The target is a YlxP-like protein from Natranaerobiales, and the sequence may cover just one domain of it. The site runs along a helix (Gln71, Ile74, Asp75, Glu78, Lys79), through a short loop (Glu80, Gly81, His82) and into a strand from Glu84 to Phe92. It is a mixed surface: acidic side chains at Asp75, Glu78, Glu80, Glu84 and Asp87, greasy or aromatic ones at Leu85, Ile86, Tyr88, Tyr91 and Phe92, and strand backbone that can hydrogen-bond.

The target sequence: MEVGILEIDISIGGIRSLKEKRKILKSTITRLKNKFNLSVAEVGYHDKWQRATLGVAAVSTDKRYLDKILQKSIDMLEKEGHFELIDYQMYFW

The binder is a nanobody, a single antibody domain that usually reaches its target through three variable loops, CDR1 to CDR3. Residues are numbered straight along each chain, not by an antibody scheme.

The starting binder: QVQLVESGGGLVQAGGSLRLSCAASGSISSIYRMGWYRQAPGKERELVAAITSDGDIDYADSVKGRFTISRDNAKNTVYLQMNSLKPEDTAVYYCNFILTSDISGGIRYRRYWGKGTPVTVSS

Modelled complex:
Amino acid sequence: MEVGILEIDISIGGIRSLKEKRKILKSTITRLKNKFNLSVAEVGYHDKWQRATLGVAAVSTDKRYLDKILQKSIDMLEKEGHFELIDYQMYFW
Amino acid sequence: QVQLVESGGGLVQAGGSLRLSCAASGSISSIYRMGWYRQAPGKERELVAAITSDGDIDYADSVKGRFTISRDNAKNTVYLQMNSLKPEDTAVYYCNFILTSDISGGIRYRRYWGKGTPVTVSS
Repeated sequence: MEVGILEIDISIGGIRSLKEKRKILKSTITRLKNKFNLSVAEVGYHDKWQRATLGVAAVSTDKRYLDKILQKSIDMLEKEGHFELIDYQMYFW
Repeated sequence: QVQLVESGGGLVQAGGSLRLSCAASGSISSIYRMGWYRQAPGKERELVAAITSDGDIDYADSVKGRFTISRDNAKNTVYLQMNSLKPEDTAVYYCNFILTSDISGGIRYRRYWGKGTPVTVSS
């Protein structure tokens, strides 16, 4: 059993409030959960509209599969026009 | 600190071939993945081909059998051989590197993008 944990640091532009940030993140988190069957939450910068950290977890028997879905998740995030990815970190437990 | 420079794009007639190259320079840590994406006008950027450090290769279905990704690890360079080009292959092609560095308990990943090289395939 492999557990993949991804921490994603993003910068958010073109918004004017924490309310607007939360709308965009909620929509994005829902899409990630539905498309890839991931556990996803905002885990950092809750009080800043220009930044967010997303926490992601997934389980599989195959590390290559986990790597592929996490990279596809990053590709989906980069398509959101408000986001710029700063970096991301992956752990396997 | 990392710069990616693409070359090899241009105008070509349908059925022709092009070879793209992309070299990384600067403070190059471990390279996890090198790849090519493309974006046509009015469309989203899409993966074309990628190769990981352990040799795993992924192609978009639309290019399988026509495009070949390869690399030169000594030069930190990735290539895309594009054969049997079609007008629908017209796009700006971007190279992408994913670099890693070790951190306590894990691995940090950073994505770097080239500025893009235009490819136009005429009928």

Nothing here is measured: the structures are predicted, and each verdict on binding is computed from how a structure prediction model rates the interface. The starting binder has no confidently predicted pose, so we can't say what its residues touch. Each trial is compared with the parent sequence, the best design so far.

## Trial 1: Ile98Val

The first mutation trims a greasy side chain slightly, at the start of CDR3 in the binder. The binder with Ile98Val should bind the target about as avidly as the parent sequence, on this prediction. Neither version settles into a trustworthy pose, so there are no contacts to explain the result. Valine is simply a slightly smaller relative of isoleucine, and a small effect is unsurprising. The parent sequence stays as it is.

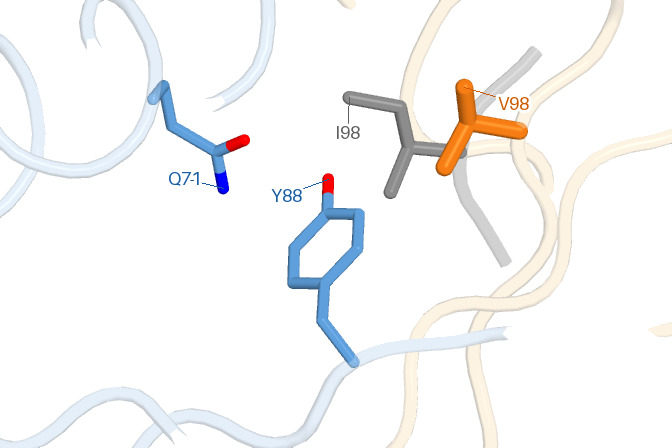
Ile98Val in the binder, with the old side chain in gray, the new one in orange, and target residues Gln71 and Tyr88 in blue. Throughout, dashed lines are the polar contacts of just the one model drawn; the text counts only contacts that most of the models share.

## Trial 2: Ile98Val with Arg111Tyr

Now Ile98Val returns, joined by Arg111Tyr near the end of CDR3. Together, Ile98Val and Arg111Tyr yield a binder that, compared to the parent sequence, is predicted to grip the target far more firmly. A confident pose appears. In it, the binder's Tyr111 hydrogen-bonds to the target's Glu78, packs against Glu78, Leu85, Ile86 and Tyr88, and shares a backbone-to-backbone hydrogen bond with Ile86. Val98 has no lasting contact with the target.

Ile98Val alone changed little, so Arg111Tyr probably matters most, though it isn't tested alone. A likely reason is that tyrosine offers both an aromatic face for the greasy residues and a polar hydroxyl. Both mutations carry forward into the new parent sequence.

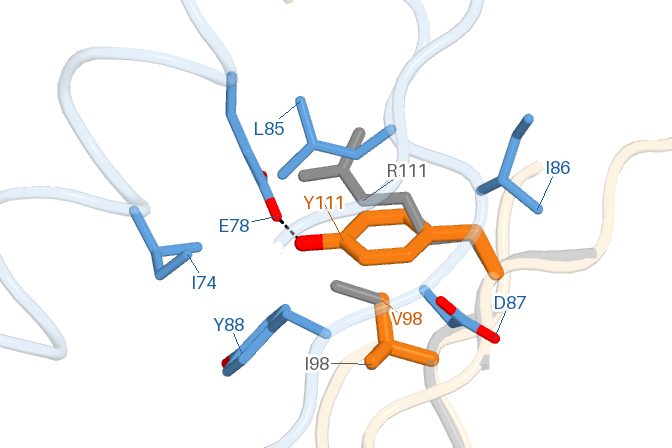
Arg111Tyr and Ile98Val, with the old binder laid onto the new pose, near target residues Glu78, Leu85, Ile86 and Tyr88.

## Trial 3: Tyr109Ile

Two residues back in CDR3 sits the binder's Tyr109, here swapped for isoleucine. It is binding to the target that is assessed, and the Tyr109Ile variant is predicted to bind less strongly than the parent sequence. Tyr109 hydrogen-bonds to the target's Gln71, packs on Tyr88 and pairs with Tyr88 backbone to backbone. Ile109 keeps the packing and the backbone pairing but loses Gln71.

Elsewhere the binder gains a backbone hydrogen bond from Gly105 to Phe92, a salt bridge from Arg110 to Asp87 and a hydrogen bond from Trp113 to Glu84, while Glu44 no longer packs on Gly81. Those gains don't rescue the prediction. The plausible cost is the polar link to Gln71, which isoleucine's side chain cannot make. The parent sequence keeps Tyr109.

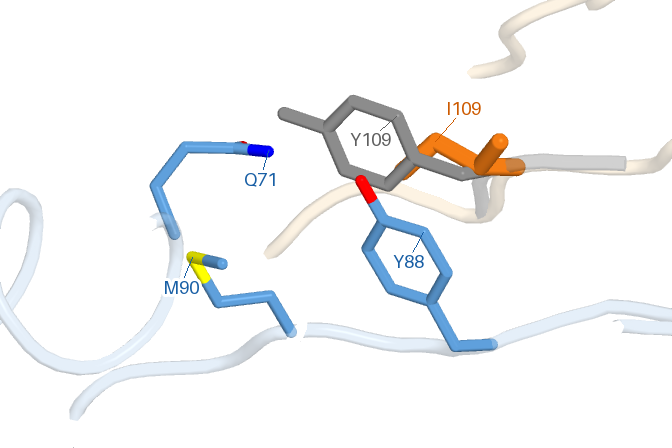
Tyr109Ile in CDR3, beside target residues Gln71, Tyr88 and Met90.

## Trial 4: Thr100Pro

This mutation is early in CDR3, at a position with no steady contact to the target. On this prediction, Thr100Pro would make binding stronger. Pro100 doesn't touch the target either. The one recorded change is elsewhere: the binder's Arg108 now packs on the target's Asp87.

So the contacts explain little. Proline is stiffer than threonine, and it may help hold the loop in a suitable shape, but that is a guess. Thr100Pro joins the parent sequence.

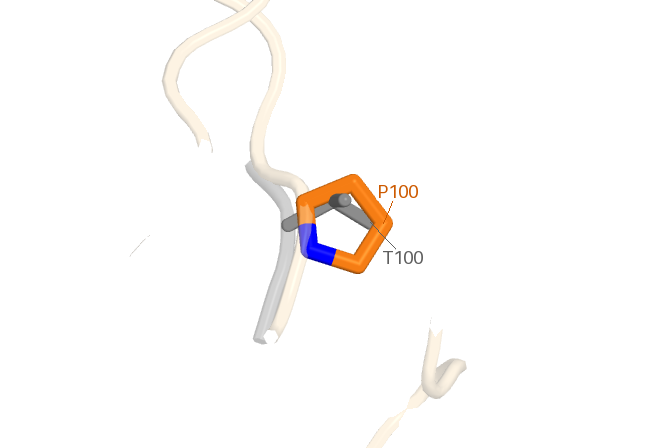
Thr100Pro in CDR3, where no target residue is close enough to be drawn.

## Trial 5: Arg33Lys

We move to CDR1, where one positively charged side chain replaces another. Tagged Arg33Lys, the binder is now predicted to bind the target more readily. Arg33 packs on the target's Glu78 and forms a salt bridge with it. Lys33 gives up the packing, but its salt bridges reach both Asp75 and Glu78.

Serving both acids with one positive charge is a reasonable explanation for the gain. Arg33Lys is carried forward.

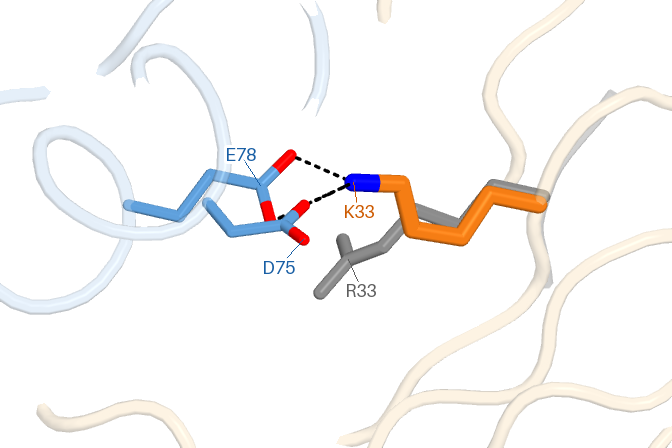
Arg33Lys in CDR1, facing target residues Asp75 and Glu78.

## Trial 6: Tyr111Arg

Back to position 111, this time putting arginine into the improved background. The binder with Tyr111Arg should bind the target far less avidly than the parent sequence, according to the model. Tyr111 currently hydrogen-bonds to Glu78, packs along Glu78, Leu85, Ile86, Asp87 and Tyr88, and pairs with the backbone of Ile86. Arg111 makes a salt bridge with Glu78, a hydrogen bond to the backbone of Leu85, and packs only on Leu85.

The framework suffers too: Glu44 loses Gly81 and His82, and Arg45 loses its salt bridge with Glu84. The charge pair is sensible chemistry, but it seems not to repay the lost aromatic packing. Tyr111 stays.

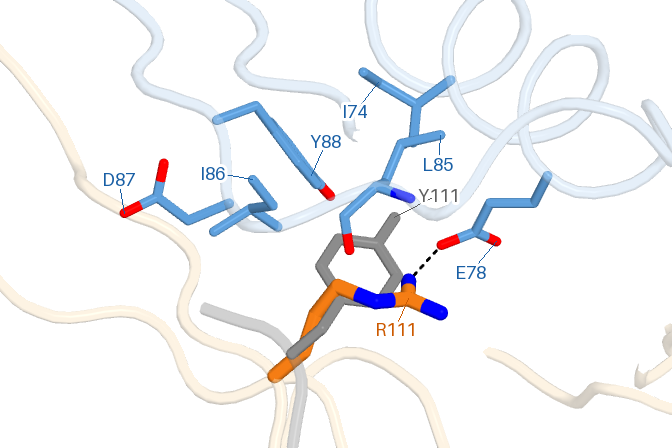
Tyr111Arg near target residues Glu78, Leu85, Ile86, Asp87 and Tyr88.

## Trial 7: Ser104Ala with Tyr109Leu

Here a small polar residue in CDR3 becomes alanine while Tyr109 becomes leucine. Ser104Ala and Tyr109Leu together yield a binder that, compared to the parent sequence, is expected to grip the target far less firmly. The model no longer finds a pose it trusts, so the new contacts can't be read.

Before the change, Ser104 only grazes the target's Tyr91, whereas Tyr109 holds Gln71 and Tyr88. Losing the tyrosine looks like the larger cost, since leucine has no polar group to offer Gln71, but the pair can't be separated. Neither mutation is kept.

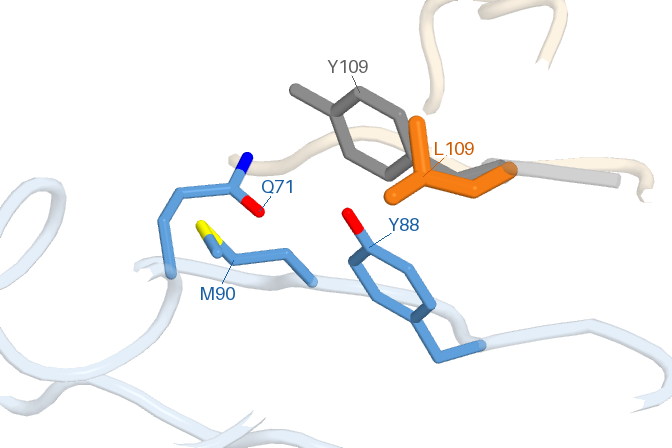
Tyr109Leu, with the variant laid onto the earlier design's pose, near target residues Gln71, Tyr88 and Met90.

## Trial 8: Tyr111Trp

What if position 111 stays aromatic but gets bigger? Binding is again what's assessed, and the Tyr111Trp variant is predicted to bind far less strongly than the parent sequence. Trp111 keeps the backbone pairing with Ile86 and packs on Glu78, Leu85 and Asp87. It loses the hydrogen bond to Glu78 and the packing on Ile86 and Tyr88.

The binder's Tyr37 picks up a hydrogen bond to Glu78, but Glu44 loses its bond to His82 and Leu47 its packing on Lys79. Perhaps tryptophan's bulk suits this spot poorly. The parent sequence is unchanged.

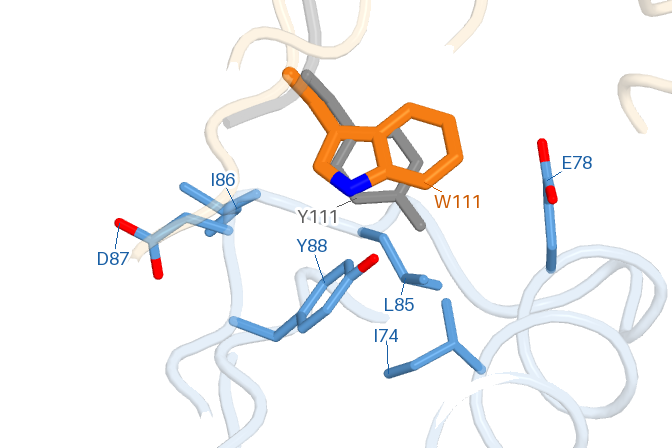
Tyr111Trp near target residues Glu78, Leu85, Ile86, Asp87 and Tyr88.

## Trial 9: Gly105Leu

This mutation gives a bare glycine in the middle of CDR3 a greasy side chain. On this prediction, Gly105Leu would make binding no different, or nearly so. Gly105 comes only lightly near the target's Met90, Tyr91 and Phe92. Leu105 packs properly on Tyr91, a natural match of greasy and aromatic surfaces.

Meanwhile, the binder's Arg110 stops packing on Asp87. The gain and the loss may roughly cancel. The parent sequence keeps its glycine.

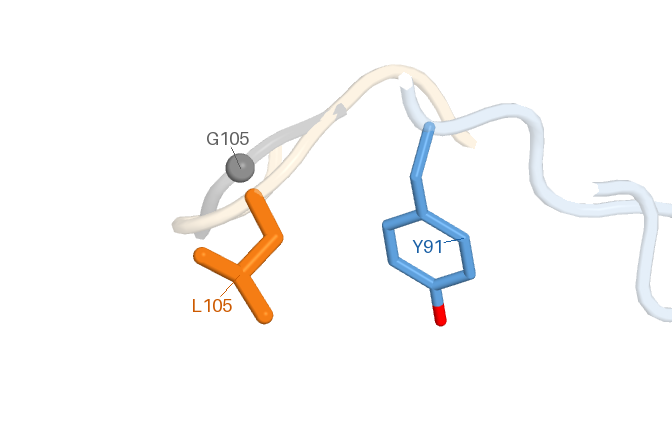
Gly105Leu in CDR3, beside target residue Tyr91.

## Trial 10: Asp58Asn

In CDR2, a negatively charged residue becomes its neutral counterpart. Tagged Asp58Asn, the binder is predicted to bind the target much as before. Asp58 forms a salt bridge with the target's Lys79; Asn58, with no charge, makes only slight contact there.

The chemistry is plainly weaker, yet the prediction hardly moves, which suggests that this charge pair contributes little. Asp58 remains in the parent sequence.

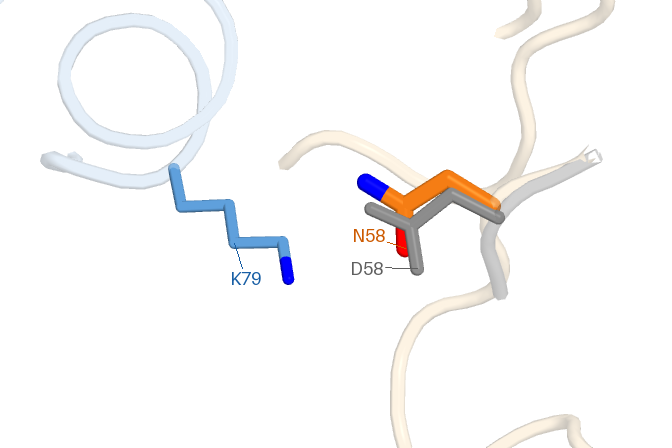
Asp58Asn in CDR2, facing target residue Lys79.

## Trial 11: Tyr111Lys

Position 111 now receives a lysine. The binder with Tyr111Lys should, by the model's estimate, bind the target far less avidly than the parent sequence. Lys111 forms a salt bridge with Glu78 and packs on Leu85, but the rest of tyrosine's packing and the backbone pairing with Ile86 are gone.

Glu44 also loses its hydrogen bond to His82, and both Arg108 and Arg110 stop packing on Asp87. As with arginine, a positive charge near Glu78 appears to be no substitute for an aromatic ring. Tyr111 stays.

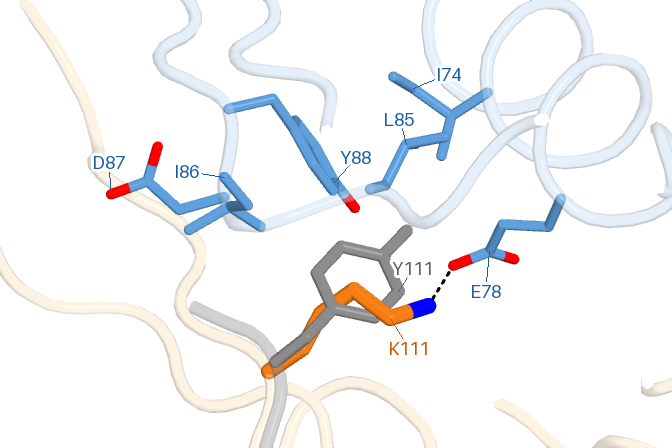
Tyr111Lys near target residues Glu78, Leu85, Ile86, Asp87 and Tyr88.

## Trial 12: Tyr109Val with Tyr111Phe

Two CDR3 tyrosines change at once: Tyr109 to valine, Tyr111 to phenylalanine. Tyr109Val with Tyr111Phe yields a binder that, compared to the parent sequence, is predicted to grip the target far less firmly. Phe111 retains all of tyrosine's packing and the backbone pairing with Ile86, losing only the hydrogen bond to Glu78. Val109 still packs on and pairs with Tyr88, but loses Gln71.

Further off, Tyr32 no longer packs on Gln71, Lys33 loses its salt bridge with Asp75, and Leu47 leaves Lys79. Both tyrosine hydroxyls are gone, and their lost polar contacts may explain part of the drop, though we can't divide the blame. Neither mutation is adopted.

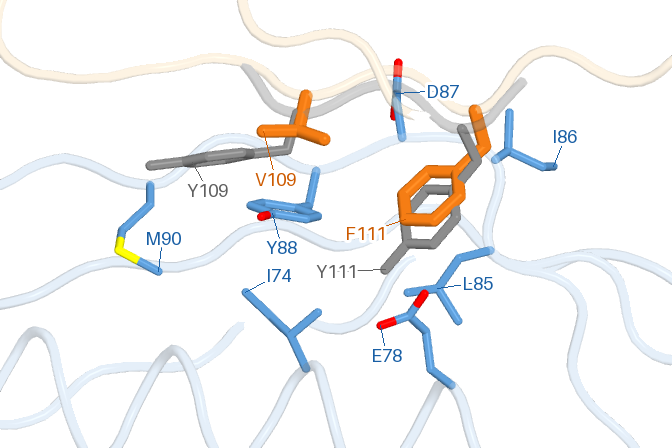
Tyr111Phe and Tyr109Val, near target residues Glu78, Leu85, Ile86, Tyr88 and Met90.

## Trial 13: Ile103Lys with Gly106Val

This pair takes a greasy side chain away from one CDR3 position and adds one at another. For the variant with Ile103Lys and Gly106Val, the assessed binding is predicted to be about as strong as the parent sequence's. Ile103 packs on the target's Gln89 and Tyr91; Lys103 has no stable contact. Gly106 merely brushes Met90 and Tyr91, while Val106 packs on Gln89 and Tyr91.

One greasy side chain may therefore be standing in for the other. The parent sequence does not change.

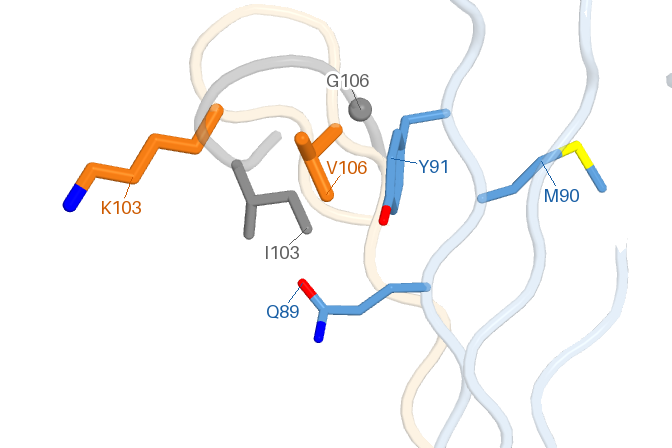
Gly106Val and Ile103Lys, near target residues Gln89, Met90 and Tyr91.

## Trial 14: Gly106Ser with Arg108Trp

Gly106 now becomes serine, while nearby Arg108 becomes tryptophan. On this prediction, Gly106Ser plus Arg108Trp would make binding far weaker. Ser106 actually gains, with a hydrogen bond to Gln89 and packing on Gln89 and Tyr91. Trp108 still packs on Asp87 and Gln89, but the salt bridge between Arg108 and Asp87 disappears, and Ile103 loses its packing on Gln89 and Tyr91.

Swapping a charged partner of Asp87 for a neutral one is a plausible cost, but the mutations came together and neither can be blamed alone. Both are dropped.

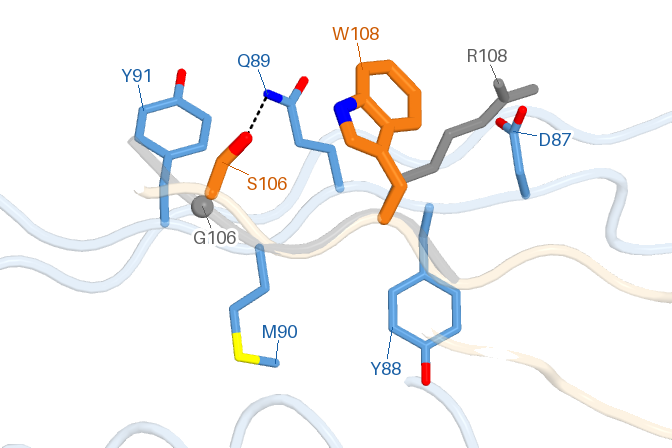
Arg108Trp and Gly106Ser, near target residues Asp87, Gln89, Met90 and Tyr91.

## Trial 15: Tyr109Trp

Position 109 stays aromatic here, but grows. Tagged Tyr109Trp, the binder is now predicted to bind the target less readily. Trp109 keeps both its packing on Tyr88 and their backbone pairing. What goes is the hydrogen bond to Gln71.

That matches the isoleucine result at this position, and again points to the polar contact as the likely loss. Tyr109 stays in the parent sequence.

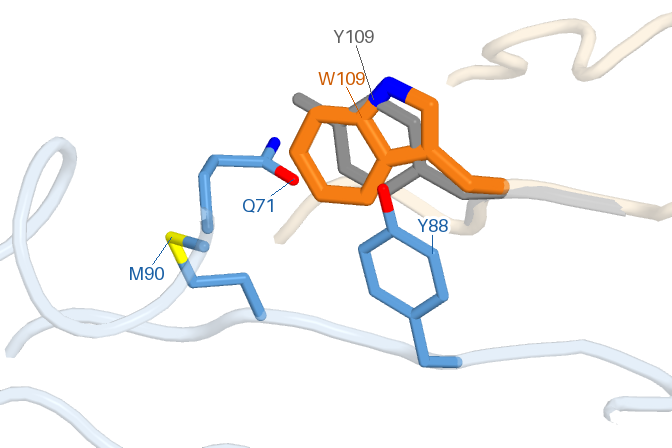
Tyr109Trp beside target residues Gln71, Tyr88 and Met90.

## Trial 16: Lys33Ala with Ile107Leu

This trial strips the charge from CDR1 and reshapes a greasy residue in CDR3. The binder with Lys33Ala and Ile107Leu should bind the target far less avidly than the parent sequence, and the model loses its confident pose. Lys33 had salt bridges with Asp75 and Glu78; alanine cannot replace them. Ile107 had a backbone pairing with Met90, whose fate can't be read without a reliable pose.

The missing charge is a likely contributor, but the two mutations aren't separated. The parent sequence stands.

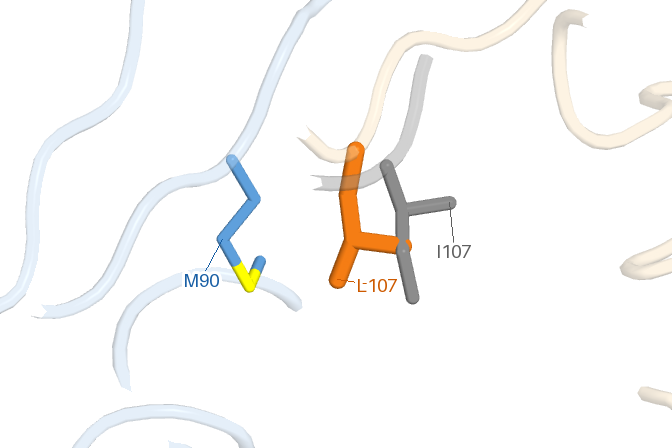
Ile107Leu, with the variant laid onto the earlier design's pose, near target residue Met90.

## The binder we end with

The best-predicted design is the parent sequence from trial 5, carrying Arg33Lys, Ile98Val, Thr100Pro and Arg111Tyr. It is predicted to bind far better than the starting binder, though whether it really binds is unknown.

The final binder: QVQLVESGGGLVQAGGSLRLSCAASGSISSIYKMGWYRQAPGKERELVAAITSDGDIDYADSVKGRFTISRDNAKNTVYLQMNSLKPEDTAVYYCNFVLPSDISGGIRYRYYWGKGTPVTVSS

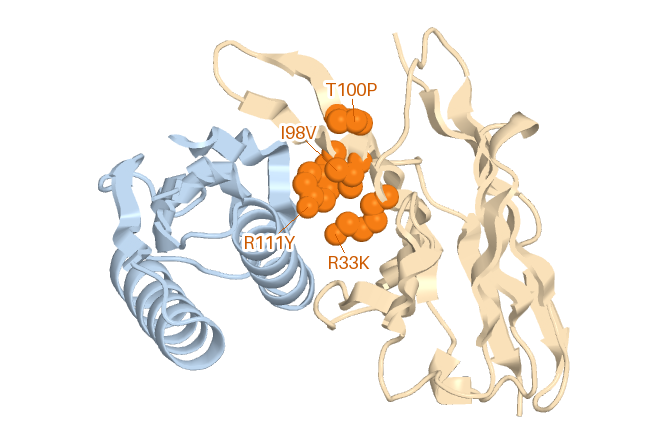
The whole final complex, with the target in pale blue, the binder in pale orange, and the side chains that differ from the start as orange spheres.

## What this target wants

The predictions favor a CDR3 that runs its backbone along the target's strand, with binder residues 107, 109 and 111 pairing with Met90, Tyr88 and Ile86. Position 111 is the most demanding: it favors tyrosine, which combines aromatic packing with a hydrogen bond to Glu78. Arginine, lysine and tryptophan all look much worse there; phenylalanine was tried only alongside another mutation.

Position 109 also favors tyrosine, for Gln71 as well as Tyr88. Isoleucine and tryptophan each lose the Gln71 contact and score as weaker. Position 33 wants a positive charge, with lysine preferred over arginine, to face Asp75 and Glu78. Arginine at 108 suits Asp87, though the evidence against tryptophan there is shared with Gly106Ser.

Other positions look forgiving: 58 tolerates losing its charge, 105 accepts leucine, and greasy contact with Tyr91 can apparently come from 103 or 106. Proline at 100 is favored for reasons the contacts don't reveal. Above all, avoid trading the tyrosines at 109 and 111 for charge, bulk or plain grease.